Scientist: The starting design is an antibody Fv against a DUF1491 domain-containing protein from Aquisalinus.

Target: MIRIKTAIFVDAWRRRCQQGGAFATVLRRGDGDAGMVAVRVYQRGEPMRVWMETRDINGERAWRDLTRGGASEQEADRLLEREVSFDPDLWIVEVEDREGRPFLQEKLLDDGEM

Starting design: VH: QVQLQESGPGLVKPSETLSLTCTVSGGSLSDVDFPWGWIRQPPGKGLEWIGSINFRRIPRYNPSLKSRVTISVDTSKNQFSLKMNSMTAADTAVYYCARKARGPPLDDPEELDKRRSYWGQGTLVTVSS VL: QSALTQPPSVSGAPGQRVAISCTGSSAGSEIESAVHWYQQLPRTAPKLLIYGNDLRYSGVPDRFSGSQSGTSASLVITGLQPEDEADYFCQSVDLSLKATVFGTGTKVTVL

Computed backbone of the complex, before any changes:
Amino acid sequence: MIRIKTAIFVDAWRRRCQQGGAFATVLRRGDGDAGMVAVRVYQRGEPMRVWMETRDINGERAWRDLTRGGASEQEADRLLEREVSFDPDLWIVEVEDREGRPFLQEKLLDDGEM
Amino acid sequence: QVQLQESGPGLVKPSETLSLTCTVSGGSLSDVDFPWGWIRQPPGKGLEWIGSINFRRIPRYNPSLKSRVTISVDTSKNQFSLKMNSMTAADTAVYYCARKARGPPLDDPEELDKRRSYWGQGTLVTVSS
Amino acid sequence: QSALTQPPSVSGAPGQRVAISCTGSSAGSEIESAVHWYQQLPRTAPKLLIYGNDLRYSGVPDRFSGSQSGTSASLVITGLQPEDEADYFCQSVDLSLKATVFGTGTKVTVL
């Protein structure tokens, strides 16, 4: 029930990326208190990944891959443009990492999981 | 299937407060994937978004209505509600509750359908002496 | 607060093509400019037909298509059928107000 403000979550995520040697950028600032977060993962020479915040069956924060394992940058942009058109409070952040890590500490769900 | 049903009075006197409830079945208000909203439509006119509420229960309101609107959630009853103060004849409309849509993962038309919007059938609220 | 502008009505004979414009889309940045389209049959709630400019839900005939260019979007109905007679609304977001906005609505009449 107690939730960290989204801006604080994003700040912690950015520092975790920096400590891992990755470059983190806020592409779109959403609602600082309650916004959902989408994380774009850029790895040079590889398709983009986009992880969308969700909850698992137990109500714990989890992440769903919207890109089915990979997308062009243009496809990732289009996906997120559509999401924002129904949810203007959405944060969009990006990490550039040599190993393609999202630096997310919660579950990464497959397509069939809740 | 997710189903939504509006309930509340069909007649409100001027200056009084409208109170409507949306009961959700076949789905959960705690589903973080979907925001939930209220929309109204004056007879013979277009749609006006009133407000939405997300999984963290923080409402967002149409700026033109914000001063007199409150949206709240009762997860124990799987319901969300609209209160609108200071009703006038201009507020006469069909009021809808809805689950907002989400987009699918790439190249996944089945997920598009699963993430579709659902609307209640609407309830006419008339403001009259 | 301004709605998206649509023509009040368009008409066509069965089999013809009609187009509905939606102008003044309120997306403020490139990733926030998508437009959605609803159909509202008489005495029913609106139904979302087209998600994010051009994604059609299953069950929506492929004679319905959407597109966007700049701050203008379009819904096109080819092969117009009598059951297509309805009101059509576009919807997007005003990014500065963080508000959902609907178009003014278009009545499609099948002659």

How does it sit?

Colleague: All structures and outcomes here are computed, not measured. Numbering runs sequentially along the heavy chain (HC) and light chain (LC). The LC lies against the target's Glu81–Phe86 helix, with LC His36 and Tyr51 contacting Phe86. HC Arg60 forms salt bridges with target Asp31 and Asp89, and HC Arg102 with Glu83 and Asp87.

Scientist: What happens with HC Asp31Glu/Leu106Glu and LC Tyr51Phe?

Colleague: Predicted binding is far weaker, with no reliable pose. HC Asp31 had no steady contact, but CDR-H3 Leu106 rested against target Ala71, Glu75 and Leu79, where a negative charge may be unwelcome. LC Phe51 also lacks the hydroxyl that bonded to target Arg82's backbone.

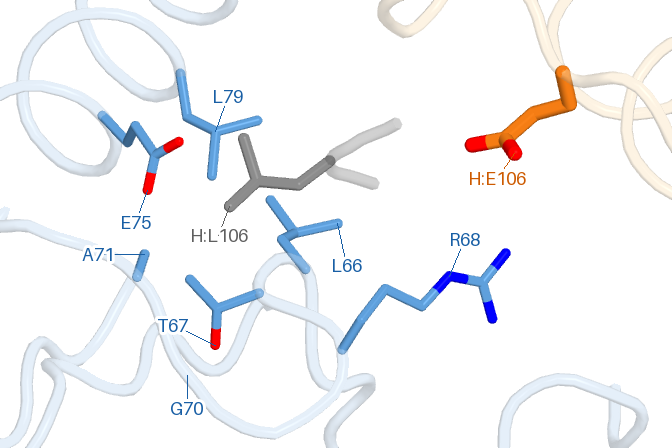
HC Leu106Glu overlaid near target Leu66, Glu75 and Leu79, with the old side chain gray, the new orange and the target blue. The close-ups each come from a single predicted structure, whose polar contacts are dashed; the description keeps to bonds found in a majority of the models.

Scientist: And HC Arg57Glu/Ile58Arg/Ala101Gln?

Colleague: A large predicted loss, leaving the placement uncertain. HC Arg57 had no stable contact, while Ile58 touched target Ala34 and Ala101 touched Phe86. Longer polar side chains may suit those nonpolar contacts poorly.

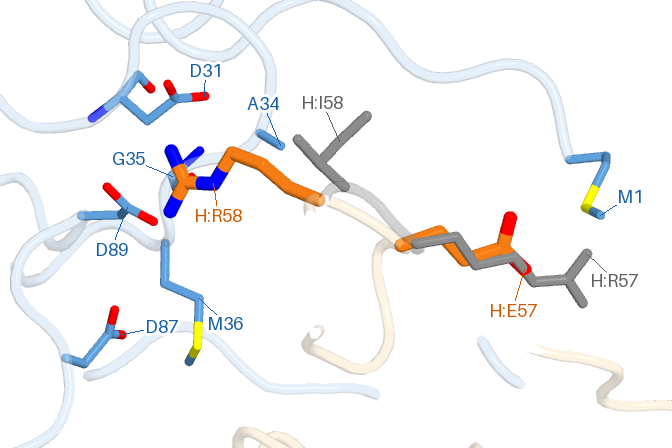
HC Ile58Arg/Arg57Glu overlaid near target Asp31, Ala34 and Met36.

Scientist: How about HC Phe34Tyr/Pro35Ala/Arg57Gly?

Colleague: This is predicted to boost binding greatly, and becomes the incumbent. None of these positions holds the target before or after, but the pose shifts. HC Phe55 reaches target Ala34, and HC Arg56 trades its Glu53 salt bridge for hydrogen bonds to the Arg3 and Ile4 backbone. HC Val32 and Asp33 leave target Thr54. Removing a proline and adding a glycine may let the loops settle differently.

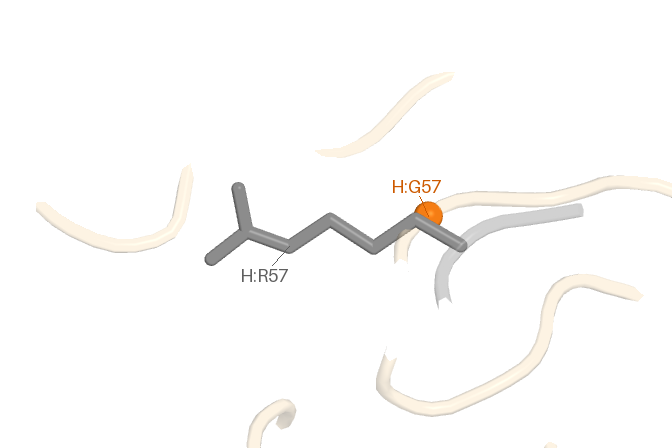
HC Arg57Gly, with no target residue near enough to draw.

Scientist: What about HC Arg56Phe/Arg102Ile?

Colleague: It is expected to be a much weaker binder, and no dependable pose emerges. HC Arg56 bonded to target backbone at Arg3, Ile4 and Asp33. HC Arg102 bonded to Ala34's backbone and paired with Asp87. Neither hydrophobic side chain can make such bonds.

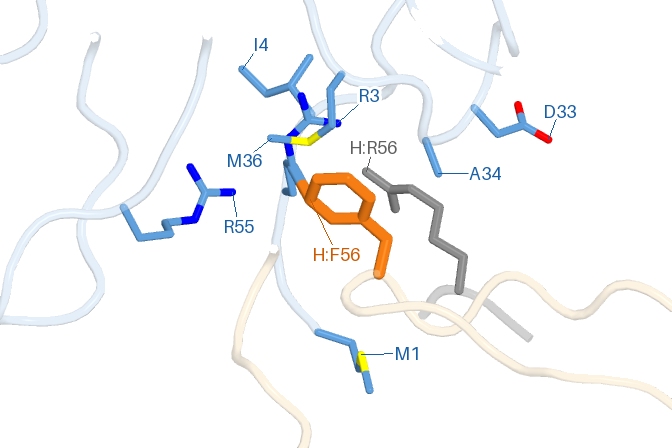
HC Arg56Phe beside target Arg3, Ile4 and Asp33.

Scientist: Next, HC Arg56Asn/Asp108Leu with LC Leu55Arg?

Colleague: These are predicted to diminish binding sharply, with the pose unresolved. Asparagine may lack HC Arg56's reach, and LC Arg55 puts positive charge where leucine lay against target Arg82. HC Asp108 only grazed target Met114.

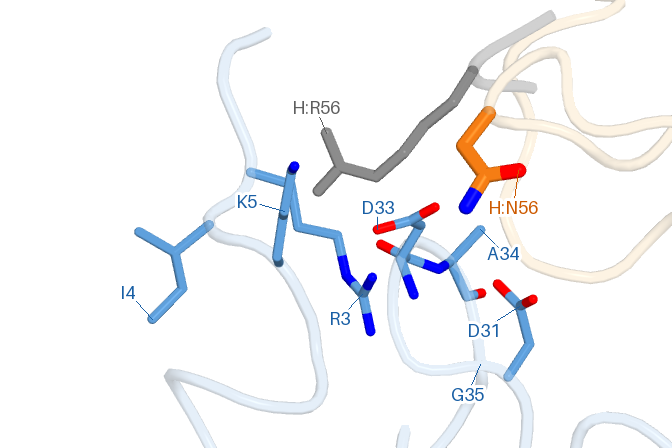
HC Arg56Asn overlaid near target Arg3, Ile4 and Asp33.

Scientist: HC Gly103Phe with LC His36Asn/Tyr51Arg?

Colleague: Predicted binding falls steeply, and the model cannot place the antibody firmly. Both LC rings lay against target Phe86, and His36 hydrogen-bonded to Ser85. Losing them could loosen the hold on the helix. HC Gly103 brushed target Glu83 and Phe86, perhaps leaving little room for a ring.

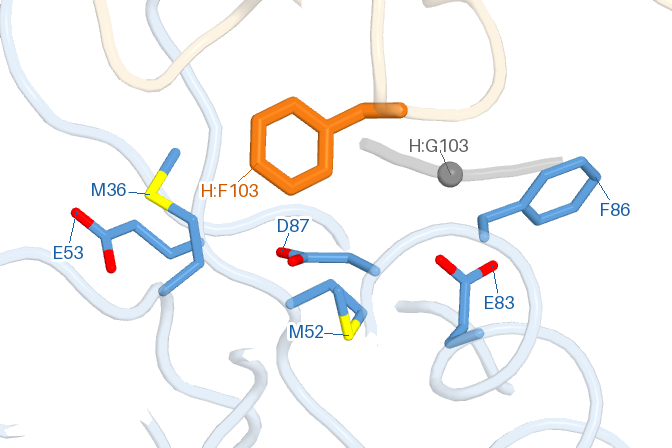
HC Gly103Phe beside target Met36, Glu83 and Phe86.

Scientist: What does HC Asp33Ser/Arg60Lys/Lys100Pro do?

Colleague: It is predicted to be strongly deleterious, without a trustworthy pose. HC Arg60 bridged target Asp31 and Asp89; lysine keeps the charge but lacks arginine's forked tip. The other two residues made only glancing contact, though proline could distort CDR-H3.

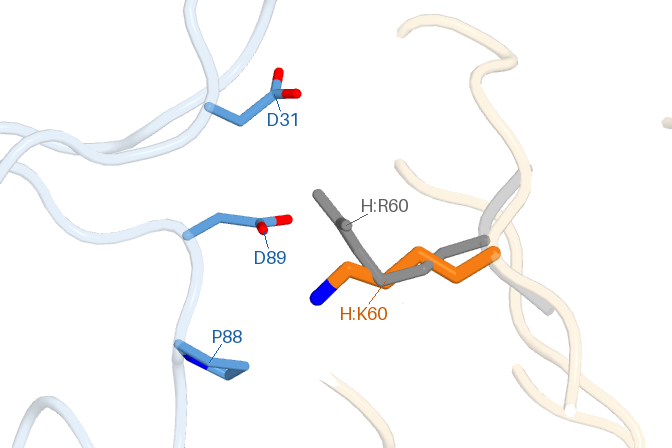
HC Arg60Lys overlaid near target Asp31, Pro88 and Asp89.

Scientist: And LC Ala34Tyr/Tyr51Asn?

Colleague: The predicted loss is large, and the docking uncertain. LC Ala34 skimmed target Ser85, so tyrosine might crowd the helix. Asparagine offers less surface than LC Tyr51 laid against target Arg82 and Phe86.

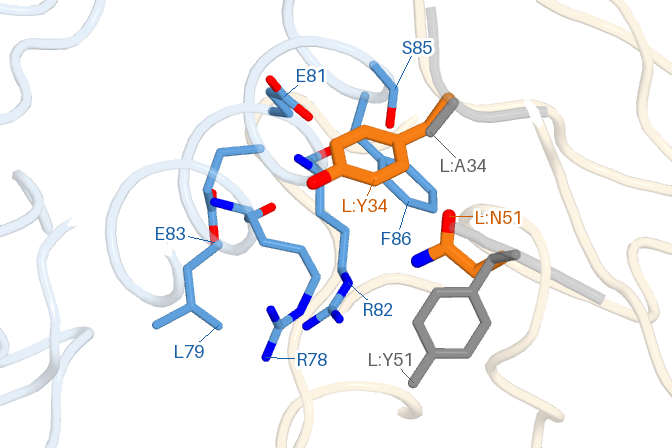
LC Ala34Tyr/Tyr51Asn overlaid near target Arg82, Ser85 and Phe86.

Scientist: How does LC Tyr51Ser/Leu55Gln fare?

Colleague: Expect a far weaker binder, again with no settled pose. Both original residues leaned on target Arg82, and the tyrosine also on Phe86. Polar replacements probably cover that patch poorly. Still, the candidate with LC Phe51 kept a ring and fell too, and no swap there comes alone.

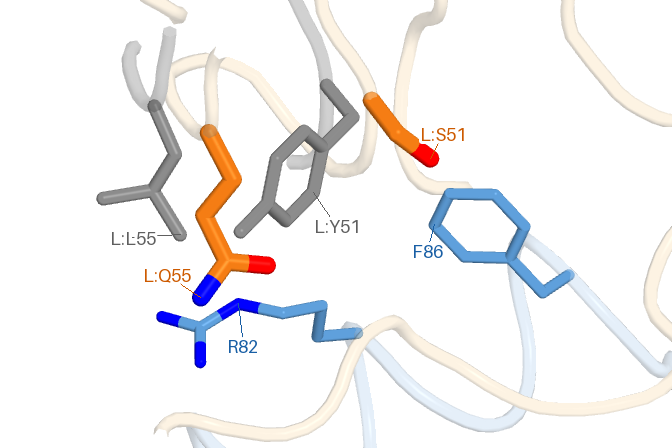
LC Tyr51Ser/Leu55Gln overlaid near target Arg82 and Phe86.

Scientist: What about HC Asn54His with LC Glu30Pro?

Colleague: Predicted binding is stronger, making this the incumbent. HC Asn54 touched target Ala34; histidine keeps that, adds Asp31 and hydrogen-bonds to Asp89. A ring that donates hydrogen bonds plausibly suits this acidic patch. HC Ile58 gains a backbone bond to target Asp31 and HC Val32 meets Met36, while HC Phe55 leaves Ala34 and HC Arg56 leaves Arg3. LC position 30 has no steady contact either way, but proline could contribute by stiffening CDR-L1.

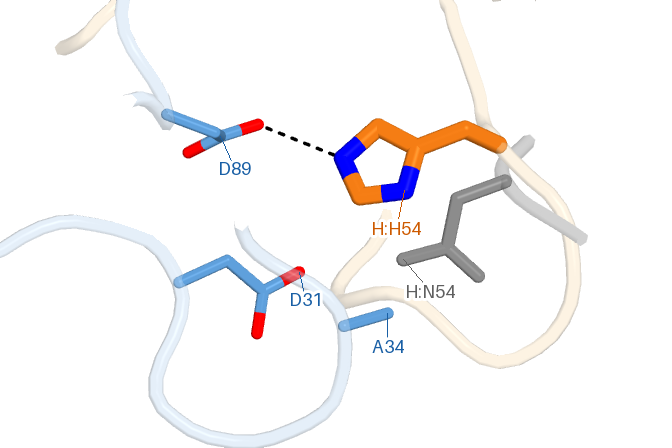
HC Asn54His beside target Asp31, Ala34 and Asp89.

Scientist: Then HC Asp33Tyr/Arg115Trp with LC Ser33Asn?

Colleague: A steep predicted loss, with no clear pose. HC Asp33 grazed target Met36, and LC Ser33 sat against Ser85. Removing HC Arg115 should ease repulsion from target Arg64, so the contacts explain little; added bulk is one possibility.

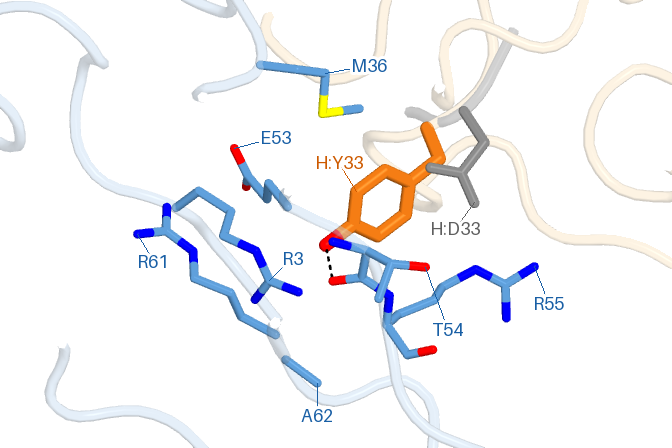
HC Asp33Tyr near target Met36, Thr54 and Arg55.

Scientist: HC His54Lys/Arg102Phe?

Colleague: The pair is predicted to diminish binding greatly, and the pose becomes unreliable. Phenylalanine cannot replace HC Arg102's salt bridge to target Asp87. Lysine's charge could suit target Asp31 and Asp89, but it may not reproduce the histidine ring's fit.

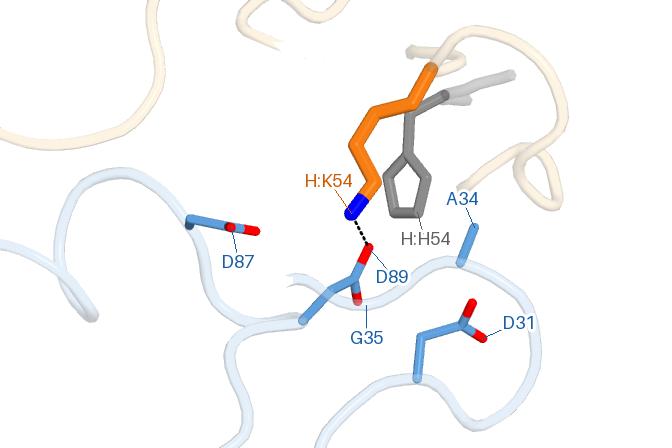
HC His54Lys beside target Asp31, Ala34 and Asp89.

Scientist: And HC Ile58Asn/Arg102Tyr?

Colleague: Predicted binding is much weaker, with the placement in doubt. Tyrosine can hydrogen-bond but offers target Asp87 no positive charge. HC Ile58's bond to target Asp31 used its backbone, so asparagine would more likely alter the packing there.

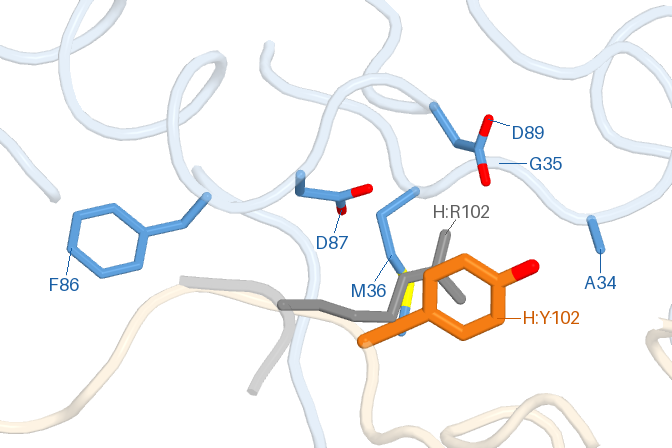
HC Arg102Tyr beside target Ala34, Met36 and Asp87.

Scientist: How about HC Ile58His with LC Leu95Asn?

Colleague: This is predicted to be highly deleterious. HC His58 keeps the backbone bond to target Asp31 and adds hydrogen bonds to Asp31 and Asp33. LC Asn95 bonds to target Arg28, as leucine's backbone did. However, packing disappears between HC Val32 and target Met36, HC His54 and Asp31, and LC Lys98 and Gly30. The new bonds may not repay that.

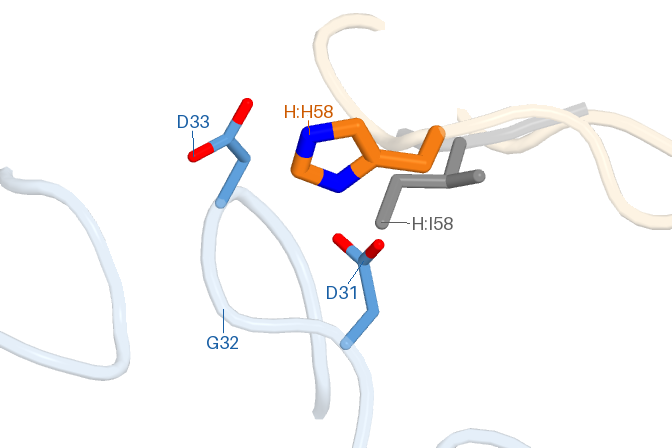
HC Ile58His beside target Asp31, Gly32 and Asp33.

Scientist: What of HC Val32Gln/Arg102Tyr with LC Gln91Asn?

Colleague: It should be a far weaker binder, and no firm pose is predicted. The charge facing target Asp87 goes again, and polar glutamine replaces the valine against target Met36. LC Gln91 only brushed target Ser85.

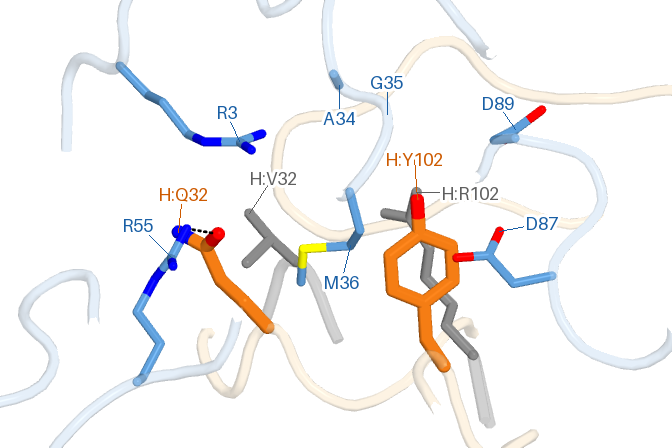
HC Arg102Tyr/Val32Gln near target Ala34, Met36 and Asp87.

Scientist: And HC Pro105Ser with LC Leu55Phe/Lys98Arg?

Colleague: A large predicted loss. LC Arg98 gains a salt bridge to target Asp89 and a bond to Gly30's backbone, and LC Phe55 stays on Arg82. But the pose shifts: HC position 105 moves from target Phe86 to Leu66, HC His54 leaves Asp31 and Ala34, and HC Val32 leaves Met36. That lost packing may outweigh the added polar contacts.

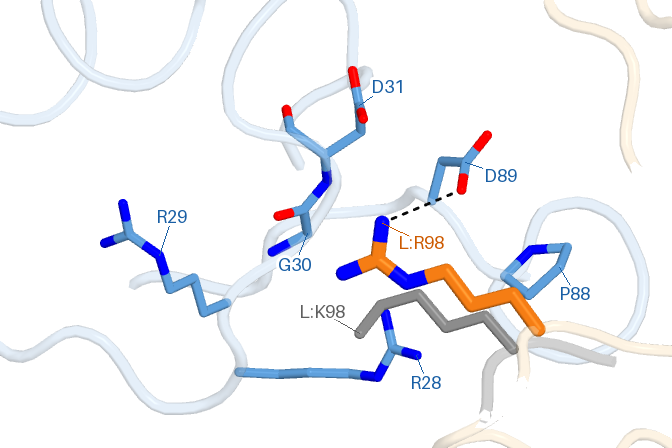
LC Lys98Arg beside target Arg28, Gly30 and Asp89.

Scientist: Which design comes out best?

Colleague: The one carrying HC Phe34Tyr/Pro35Ala/Asn54His/Arg57Gly and LC Glu30Pro. Its predicted binding is far stronger than the start's, with a confidently modelled interface.

Final design: VH: QVQLQESGPGLVKPSETLSLTCTVSGGSLSDVDYAWGWIRQPPGKGLEWIGSIHFRGIPRYNPSLKSRVTISVDTSKNQFSLKMNSMTAADTAVYYCARKARGPPLDDPEELDKRRSYWGQGTLVTVSS VL: QSALTQPPSVSGAPGQRVAISCTGSSAGSPIESAVHWYQQLPRTAPKLLIYGNDLRYSGVPDRFSGSQSGTSASLVITGLQPEDEADYFCQSVDLSLKATVFGTGTKVTVL

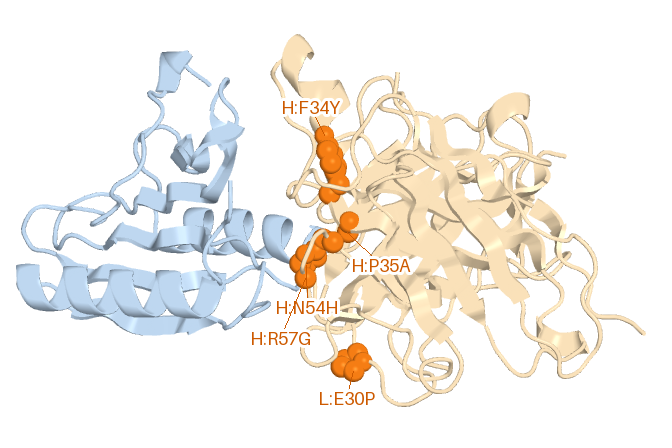
The final complex, with the target pale blue, the binder pale orange and changed side chains as orange spheres.

Scientist: What does this target want from a binder?

Colleague: The predictions favor two anchors. The target's helix at Arg82, Ser85 and Phe86 takes rings and nonpolar packing from LC His36, Tyr51 and Leu55 and HC Pro104 and Pro105, with His36 also hydrogen-bonding. Its acidic loops take positive charges and hydrogen-bond donors: HC Arg102 at Asp87, and HC Arg60 and His54 at Asp89. HC Val32 and Ile58 add compact packing against target Met36 and Asp31.

The predictions disfavor an uncharged HC 102, replacing LC Tyr51, and gaining polar bonds at the expense of packing. Loop positions outside the interface can matter too. Because every candidate combines swaps, each single-residue preference remains an inference.